# A minibinder and its interface with a bacterial YCII-related protein

The starting design is an 85-residue helical minibinder, rich in charged side chains, for which no reliable placement on the target is predicted. Its target is a bacterial YCII-related domain-containing protein. All structures and binding outcomes here are computed predictions, not assay measurements.

Target sequence: MQYLVIAYDNDGALERRLESREAHIEGARKLMSEGKIIDAGALIEDDMMVGSTLFVDFENDEEIDEWLLNEPYVKNNVWNMDEFQMVPVKLLPKN

Starting design: SRRRERAERQARYRAEFREKLRAAGFDPDAFSEKEQNMLRLMRRIIREGKGKPSGMPPEVLELAPAVVAAIKASGNDNDDDRRAR

In silico complex, binder last:
């Protein structure tokens, strides 16, 4: 199922985000090669990164759980898990 | 501002989760902020009937099901993680 993910950072987490970014991108590129992440980007407020947004496609809830448990931004307390949202979506197919 | 609103909302959620831990018989200060954030994730997973996750520190992973069960048994667990907007 495809989801829009909105994941705001914990207040004051920018330094942790920057320190974790290389690991996050490495994991995201792997998941993109598997078709599980369709696209990803940073949420921006006043020219500052304040979170992440992603379009993802996971087979089941077990894949989502495995993703989040291994996600560097979750493991390193960058994303605030009280503010984590996954909204079911149907994306326009790319050609 | 959106920044102030988000900071205030996060502070409220943090206070609510710490109160759930106290009501369940745990000292919130026995858990780091990182550990408490992982417990929030585990509460979502266990509530949905998932198996044991990997990638968590072993001491937190062993305690997480018991902590979540105690929160639910205390009657203070609201089902906020299911809301989609």
């Amino acid at each position: 199922m495809q989801y829009l993910v909105i994941a705001y950072d914990n207040d004051g987490a920018l330094e942790r985000r920057l320190e974790s970014r290389e690991a996050h991108i490495e994991g995201a590129r792997k998941l993109m090669s598997e078709g599980k992440i369709i696209d990803a980007g940073a949420l921006i407020e006043d020219d500052m990164m304040v979170g992440s947004t992603l379009f993802v496609d996971f087979e089941n809830d077990e894949e989502i759980d495995e993703w989040l448990l291994n996600e560097p931004y979750v493991k390193n307390n960058v994303w605030n898990m009280d503010e984590f949202q996954m909204v079911p979506v149907k994306l326009l197919p790319k050609n | 501002s959106r920044r102030r609103e988000r900071a205030e909302r996060q502070a409220r959620y943090r206070a609510e989760f710490r109160e759930k831990l106290r009501a369940a018989g745990f000292d919130p200060d026995a858990f780091s902020e990182k550990e408490q954030n992982m417990l929030r994730l585990m509460r979502r997973i266990i509530r949905e009937g998932k198996g044991k996750p990997s990638g968590m520190p072993p001491e937190v992973l062993e305690l997480a099901p018991a902590v979540v069960a105690a929160i639910k048994a205390s009657g203070n667990d609201n089902d906020d993680d299911r809301r989609a907007r």

Each variant is made from, and compared with, the working design, meaning the best design so far. Mutations always refer to the binder.

## Helices 1 and 2

The R3→H variant is predicted to keep about the binding strength of the starting design. Histidine shortens this helix 1 side chain and largely removes its charge, but neither design is placed firmly enough to assign contacts. R3 is retained.

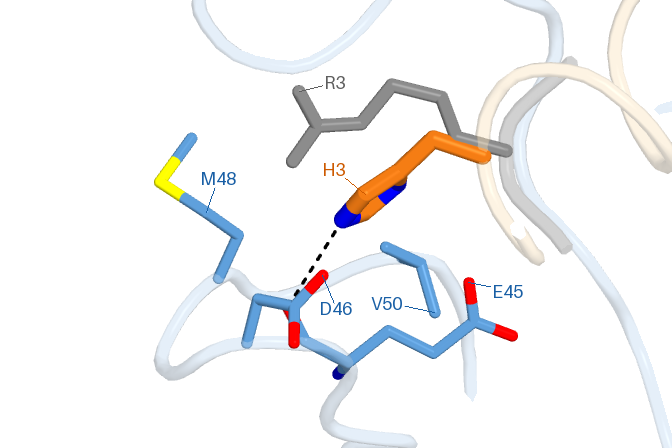
Binder mutation R3→H, with the old side chain in gray, the new one in orange, and target E45, D46, M48 and V50 in blue. The close-ups each come from a single predicted structure, whose polar contacts are dashed; the text follows the consensus of the predictions, so the two can differ.

With Q10→R, also in helix 1, predicted binding deteriorates. A neutral amide gives way to a longer, positive side chain. The pose remains uncertain, so no contact explains the loss, and Q10 stays.

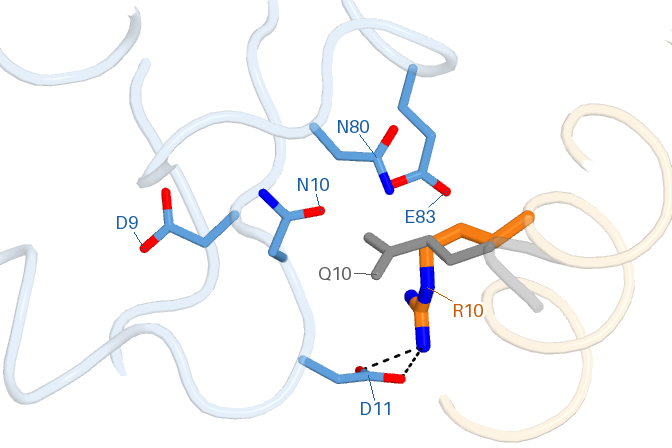
Q10→R with target D9, N10, D11, N80 and E83.

The N37→E variant underperforms the working design in modelled binding. Added negative charge on helix 2 may suit this acidic target poorly, although without a dependable pose that is conjecture. N37 is kept.

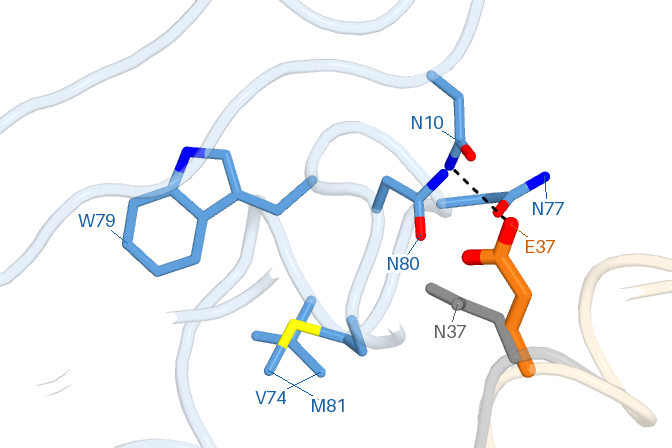
N37→E with target N10, V74, N77, W79, N80 and M81.

Predicted affinity for the L41→Y variant goes up. The binder now takes a defined pose, in which Y41 on helix 2 rests against target M81 and F84. An aromatic ring offers a broad face to methionine and phenylalanine, and plausibly covers this hydrophobic patch better than leucine does. This variant becomes the working design.

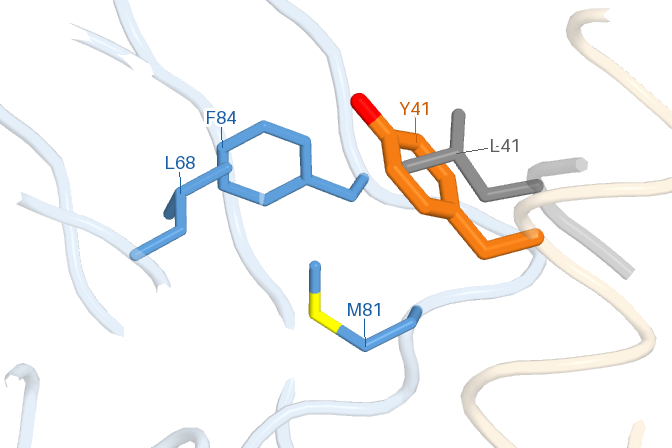
L41→Y, with the old binder laid onto the new pose, beside target L68, M81 and F84.

## The loop and the helices before it

Evaluated together, the loop mutations G51→R and P53→L help predicted binding. Neither original residue holds a steady contact. The new R51 lies against target D61 and forms salt bridges with target D61 and D65, whereas L53 stays unengaged. Elsewhere, binder Y13 gains a hydrogen bond to target E83 and binder P57 meets target L69, while binder R3 and M38 lose their packing against target E45 and M81, respectively. Charge pairing is the likelier explanation, but the two mutations are not separated. Both are carried forward.

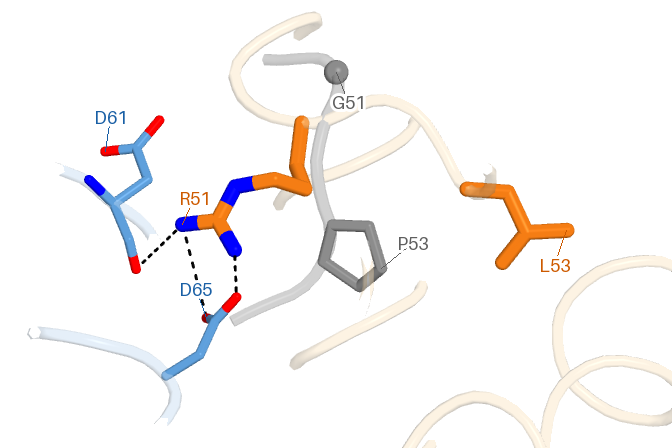
G51→R and P53→L with target D61 and D65.

Within helix 2, the K34→A mutation greatly increases predicted affinity. Lysine and alanine both pack against target N77, so the contacts alone do not explain the gain. Alanine favors helix formation, and its small size may let the helix settle more easily against this target loop. A34 joins the working design.

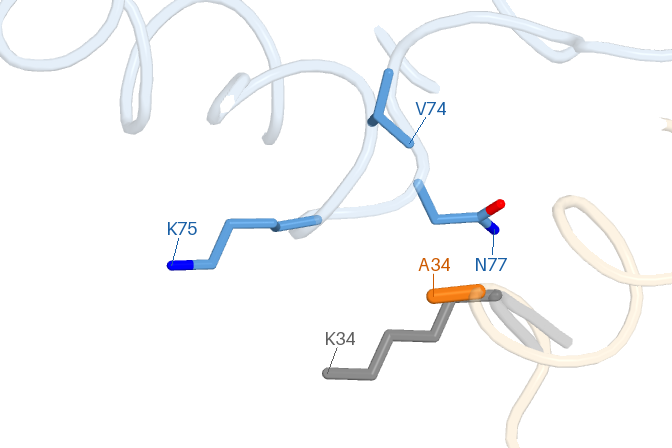
K34→A with target V74, K75 and N77.

The modelled interaction of the variant combining R3→K and R51→K loses strength. In the working design, R3 hydrogen-bonds to the backbone of target E45 and forms a salt bridge with target D46; K3 only grazes target D11 and E45. K51 keeps the bridge to target D65 but gives up target D61. Both charges are conserved, which suggests that arginine's reach or hydrogen bonding matters at one or both sites. The pair is set aside.

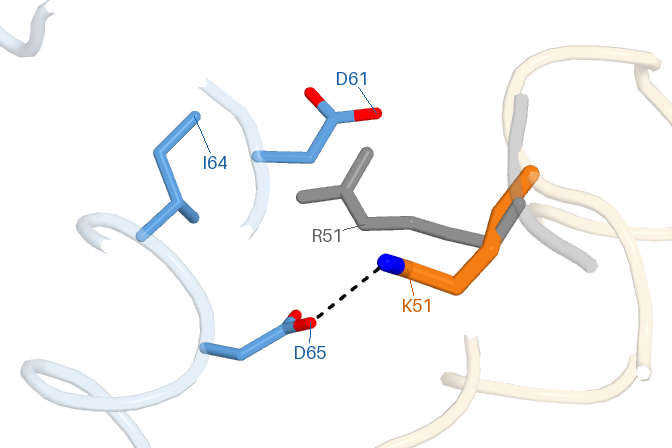
R51→K with target D61, I64 and D65.

With A34→Q and R51→Y together, predicted binding deteriorates sharply. Q34 still meets target N77, and adds packing against target K75 and a hydrogen bond to the backbone of target V74. Y51, however, loses both salt bridges and finds no lasting partner. Extra contacts at one site thus do not guarantee a better design, and neither mutation is kept.

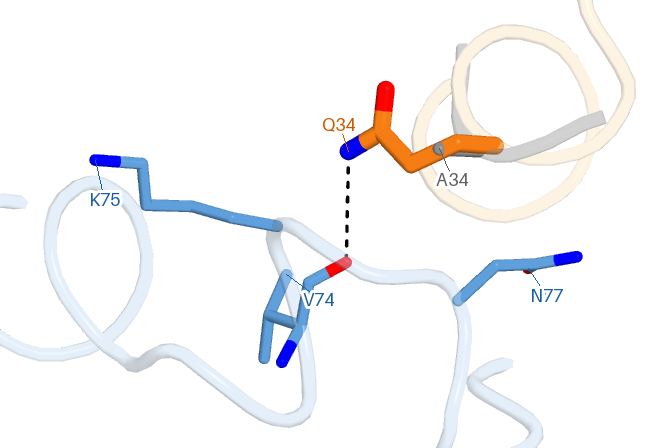
A34→Q with target V74, K75 and N77.

The R6→E variant falls far below the working design in computed binding. R6 on helix 1 lies against target Y8 and pairs with target E45; glutamate does neither and may be repelled. Nearby, binder A7 loses target D11, binder R9 loses its salt bridge to target E83, and binder Q10 trades a hydrogen bond to the backbone of target D9 for one to target N80. New hydrogen bonds from binder R14 to target N10 and N80 evidently do not compensate. R6 stays.

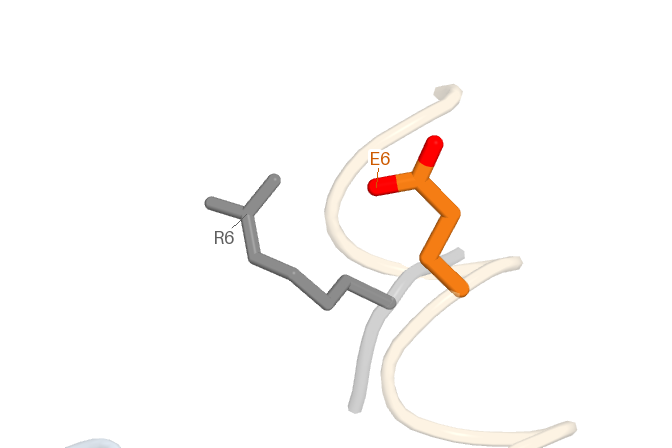
R6→E, with the old binder laid onto the new pose and no target residue near enough to draw.

Predicted affinity for R51→Y alone goes down. Here tyrosine packs against target D65 and hydrogen-bonds to it, but a neutral hydroxyl is probably a poor substitute for salt bridges to target D61 and D65. The loss is milder than when A34→Q accompanies it, implying that glutamine carries its own cost in that pair. R51 is retained.

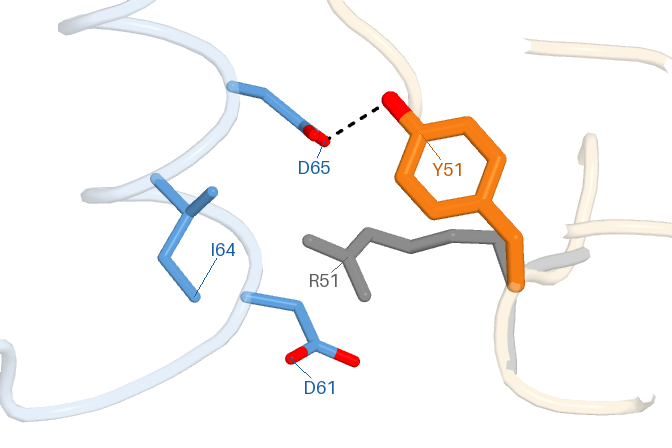
R51→Y with target D61, I64 and D65.

## Arginines along the binding face

The R44→A mutation hurts modelled binding. From helix 2, R44 hydrogen-bonds to the backbone of target M81, D82 and F84, while alanine makes no stable contact. Arginine's guanidinium group can donate to several carbonyl oxygens at once, and probably fastens this target loop beside binder Y41. The working design keeps R44.

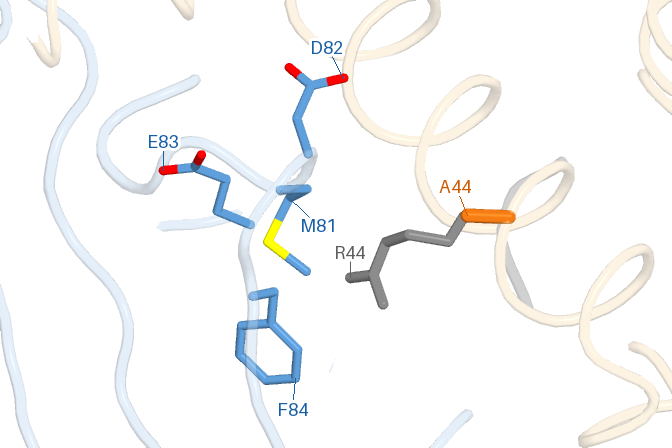
R44→A with target M81, D82, E83 and F84.

On its own, R51→K does not appreciably alter predicted affinity. Lysine loses the packing and salt bridge with target D61 but preserves the bridge to target D65. Set beside the tyrosine result, this suggests that a positive charge reaching that aspartate is sufficient. With no clear gain, R51 remains.

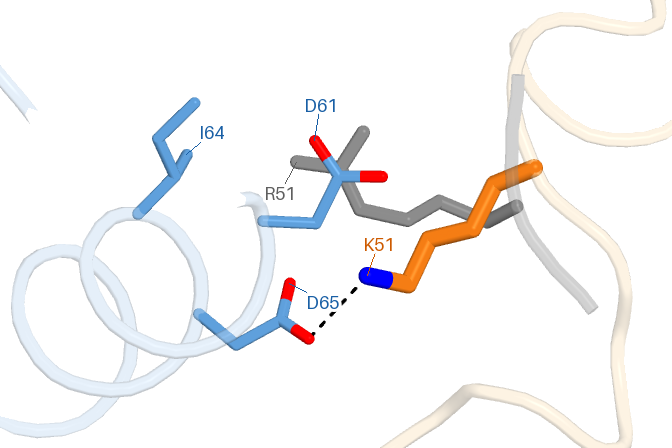
R51→K with target D61, I64 and D65.

The computed interaction of the R3→A variant keeps roughly the strength of the working design. Alanine gives up the hydrogen bond to the backbone of target E45, which it now only brushes, and the salt bridge to target D46. These contacts appear dispensable, so their loss does not readily explain the earlier double-lysine result, which may depend on the combination. The working design is unchanged.

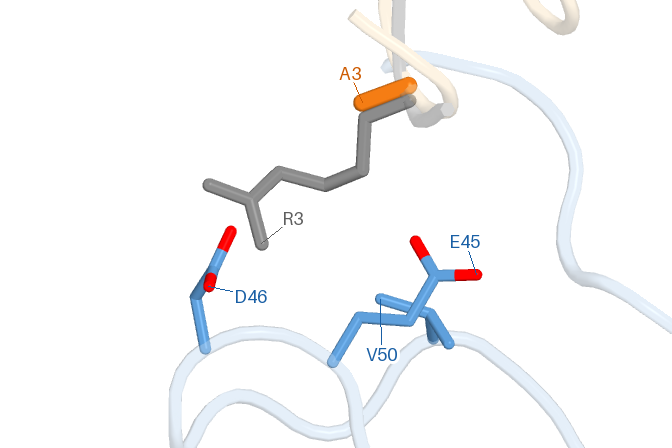
R3→A with target E45, D46 and V50.

With R51→V and V60→L, predicted binding deteriorates. Valine, short and uncharged, loses target D61 and D65, and leucine in helix 3 does not maintain the contact that V60 makes with target L69. Binder Y41 also parts from target F84, and binder R44 from the backbone of target M81. The cost cannot be divided between the mutations, and both are dropped.

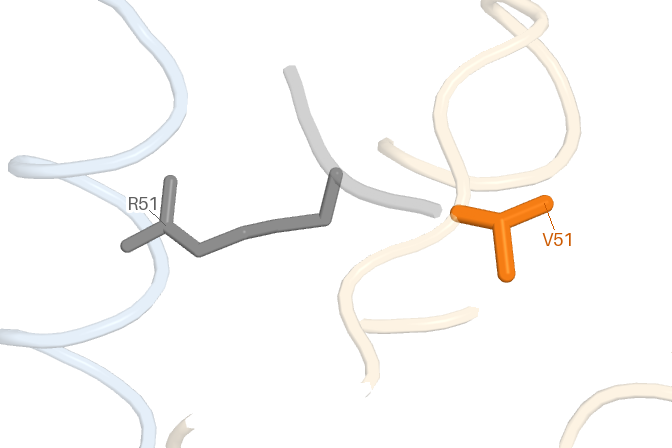
R51→V, with the old binder laid onto the new pose and no target residue near enough to draw.

## Helix 3 and the flanks of the interface

The P65→R variant far outperforms the working design in predicted binding. Neither residue at this helix 3 position steadily touches the target, so the effect is presumably indirect: replacing proline may regularize the helix, and added positive charge may complement the acidic target. Binder M38 now packs against target V74 and M81, and binder R51 against target I64. In exchange, R51 loses its salt bridge to target D61, and binder P57 and V60 leave target D65 and L69, respectively. R65 is carried forward.

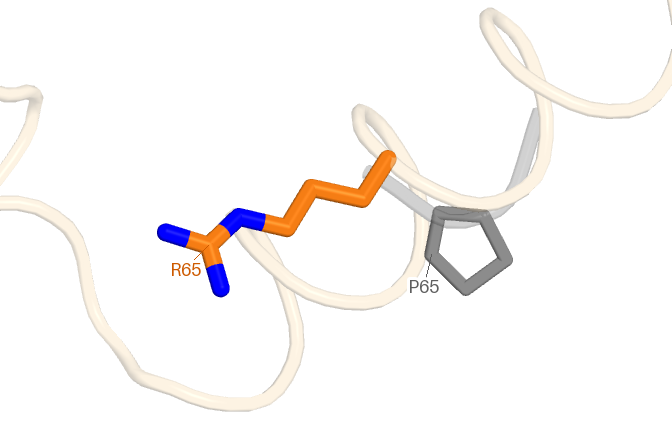
P65→R, with the old binder laid onto the new pose and no target residue near enough to draw.

Predicted affinity for the variant pairing R6→I with E33→L goes down steeply. Isoleucine loses the contacts with target Y8 and E45; binder Q10 also loses its bond to the backbone of target D9, and binder Y13 disengages from target E83. Binder position 33 only skims target N77 before and after. The resemblance to R6→E points toward position 6, although this variant does not isolate it. Neither mutation is kept.

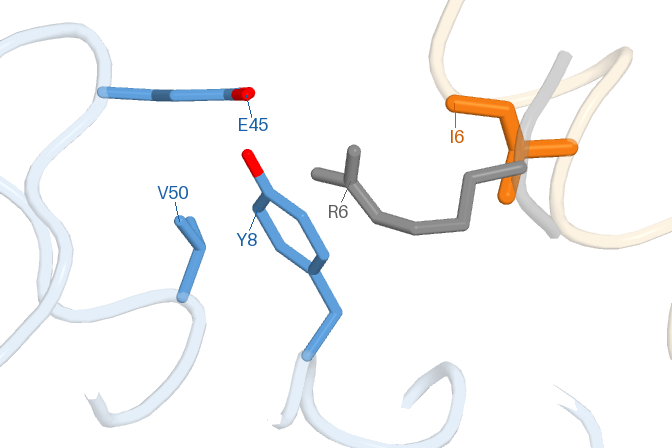
R6→I with target Y8, E45 and V50.

Evaluated as a pair, E5→R and G55→D hurt computed binding. Position 5 in helix 1 has no steady contact in either form. In the loop, G55 hydrogen-bonds through its backbone to target D65, whereas aspartate sits against the like-charged target E62. Binder M38 also loses target V74 and M81. Repulsion or the loss of glycine's backbone freedom could be responsible, though E5→R may contribute. Both are set aside.

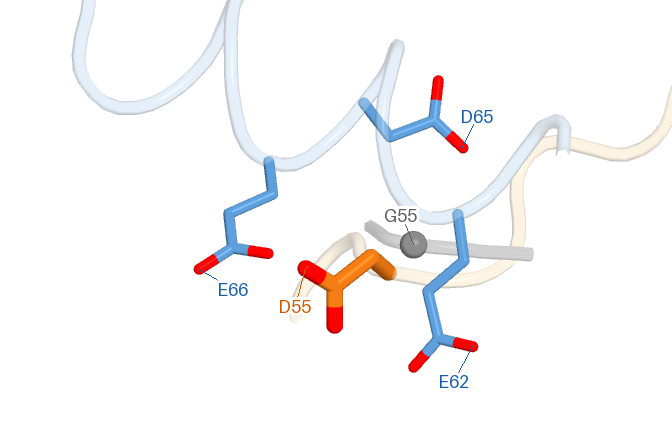
G55→D with target E62, D65 and E66.

Within helix 2, E33→R leaves predicted affinity about the same. Either side chain makes only glancing contact with target N77, which probably explains why a charge reversal is tolerated. E33 stays.

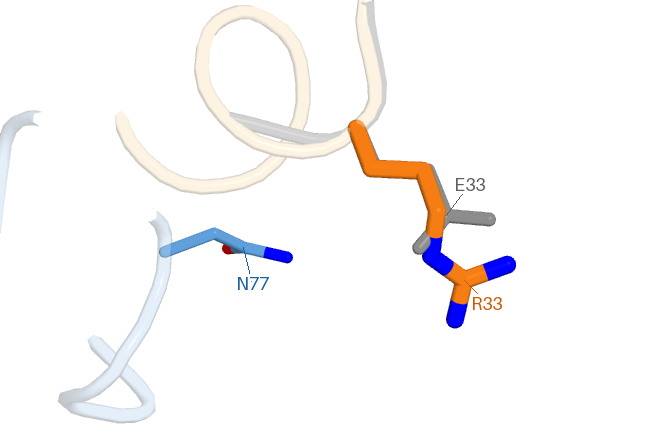
E33→R with target N77.

The modelled interaction of the variant carrying R3→S and R6→M loses strength. R3, which in this working design rests on target M48, gives way to a serine that hydrogen-bonds to target E45. Methionine preserves the packing against target Y8 but cannot form the salt bridge to target E45. Hydrogen bonds also disappear between binder Y13 and target E83, and between binder N37 and the backbone of target W79 and M81. The result fits a need for positive charge at position 6 without proving it, and the pair is not adopted.

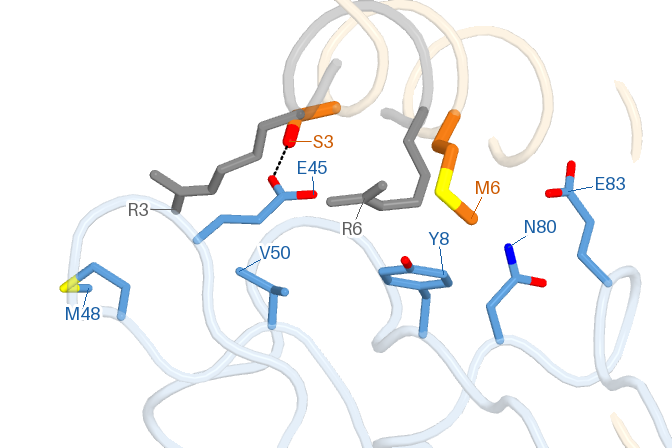
R6→M and R3→S with target Y8, E45, M48, V50, N80 and E83.

## The interface as a whole

The best design overall carries K34→A, L41→Y, G51→R, P53→L and P65→R. It is predicted to bind far better than the starting design, and its interface is modelled with confidence.

Final design: SRRRERAERQARYRAEFREKLRAAGFDPDAFSEAEQNMLRYMRRIIREGKRKLSGMPPEVLELARAVVAAIKASGNDNDDDRRAR

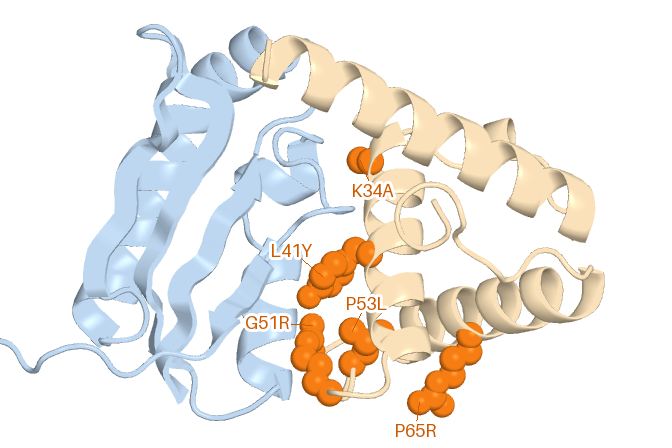
The final complex, with the target in pale blue, the binder in pale orange, and side chains that differ from the start as orange spheres.

The predictions favor a binder that covers the target's hydrophobic patch and meets the surrounding acidic residues with positive charge. On helix 2, that means an aromatic Y41 against target L68, M81 and F84, with M38 alongside and a small alanine at position 34. Binder N37 and R44 supply hydrogen bonds to the target's loop backbone, and binder R40, never varied, pairs with target D82.

On helix 1, they favor arginine at position 6, which both packs against target Y8 and pairs with target E45, and glutamine at position 10 for the backbone of target D9 and D11. In the loop, position 51 is best served by arginine or lysine reaching target D65, while the backbone of binder residues 52, 54 and 55 hydrogen-bonds to the same target helix. In helix 3, arginine is preferred to proline at position 65, even without direct contact.

Binder positions 3 and 33 tolerate the single mutations tried. The predictions disfavor acidic residues at positions 6 and 37, and probably 55, as well as an uncharged residue at 51 or the truncation of R44.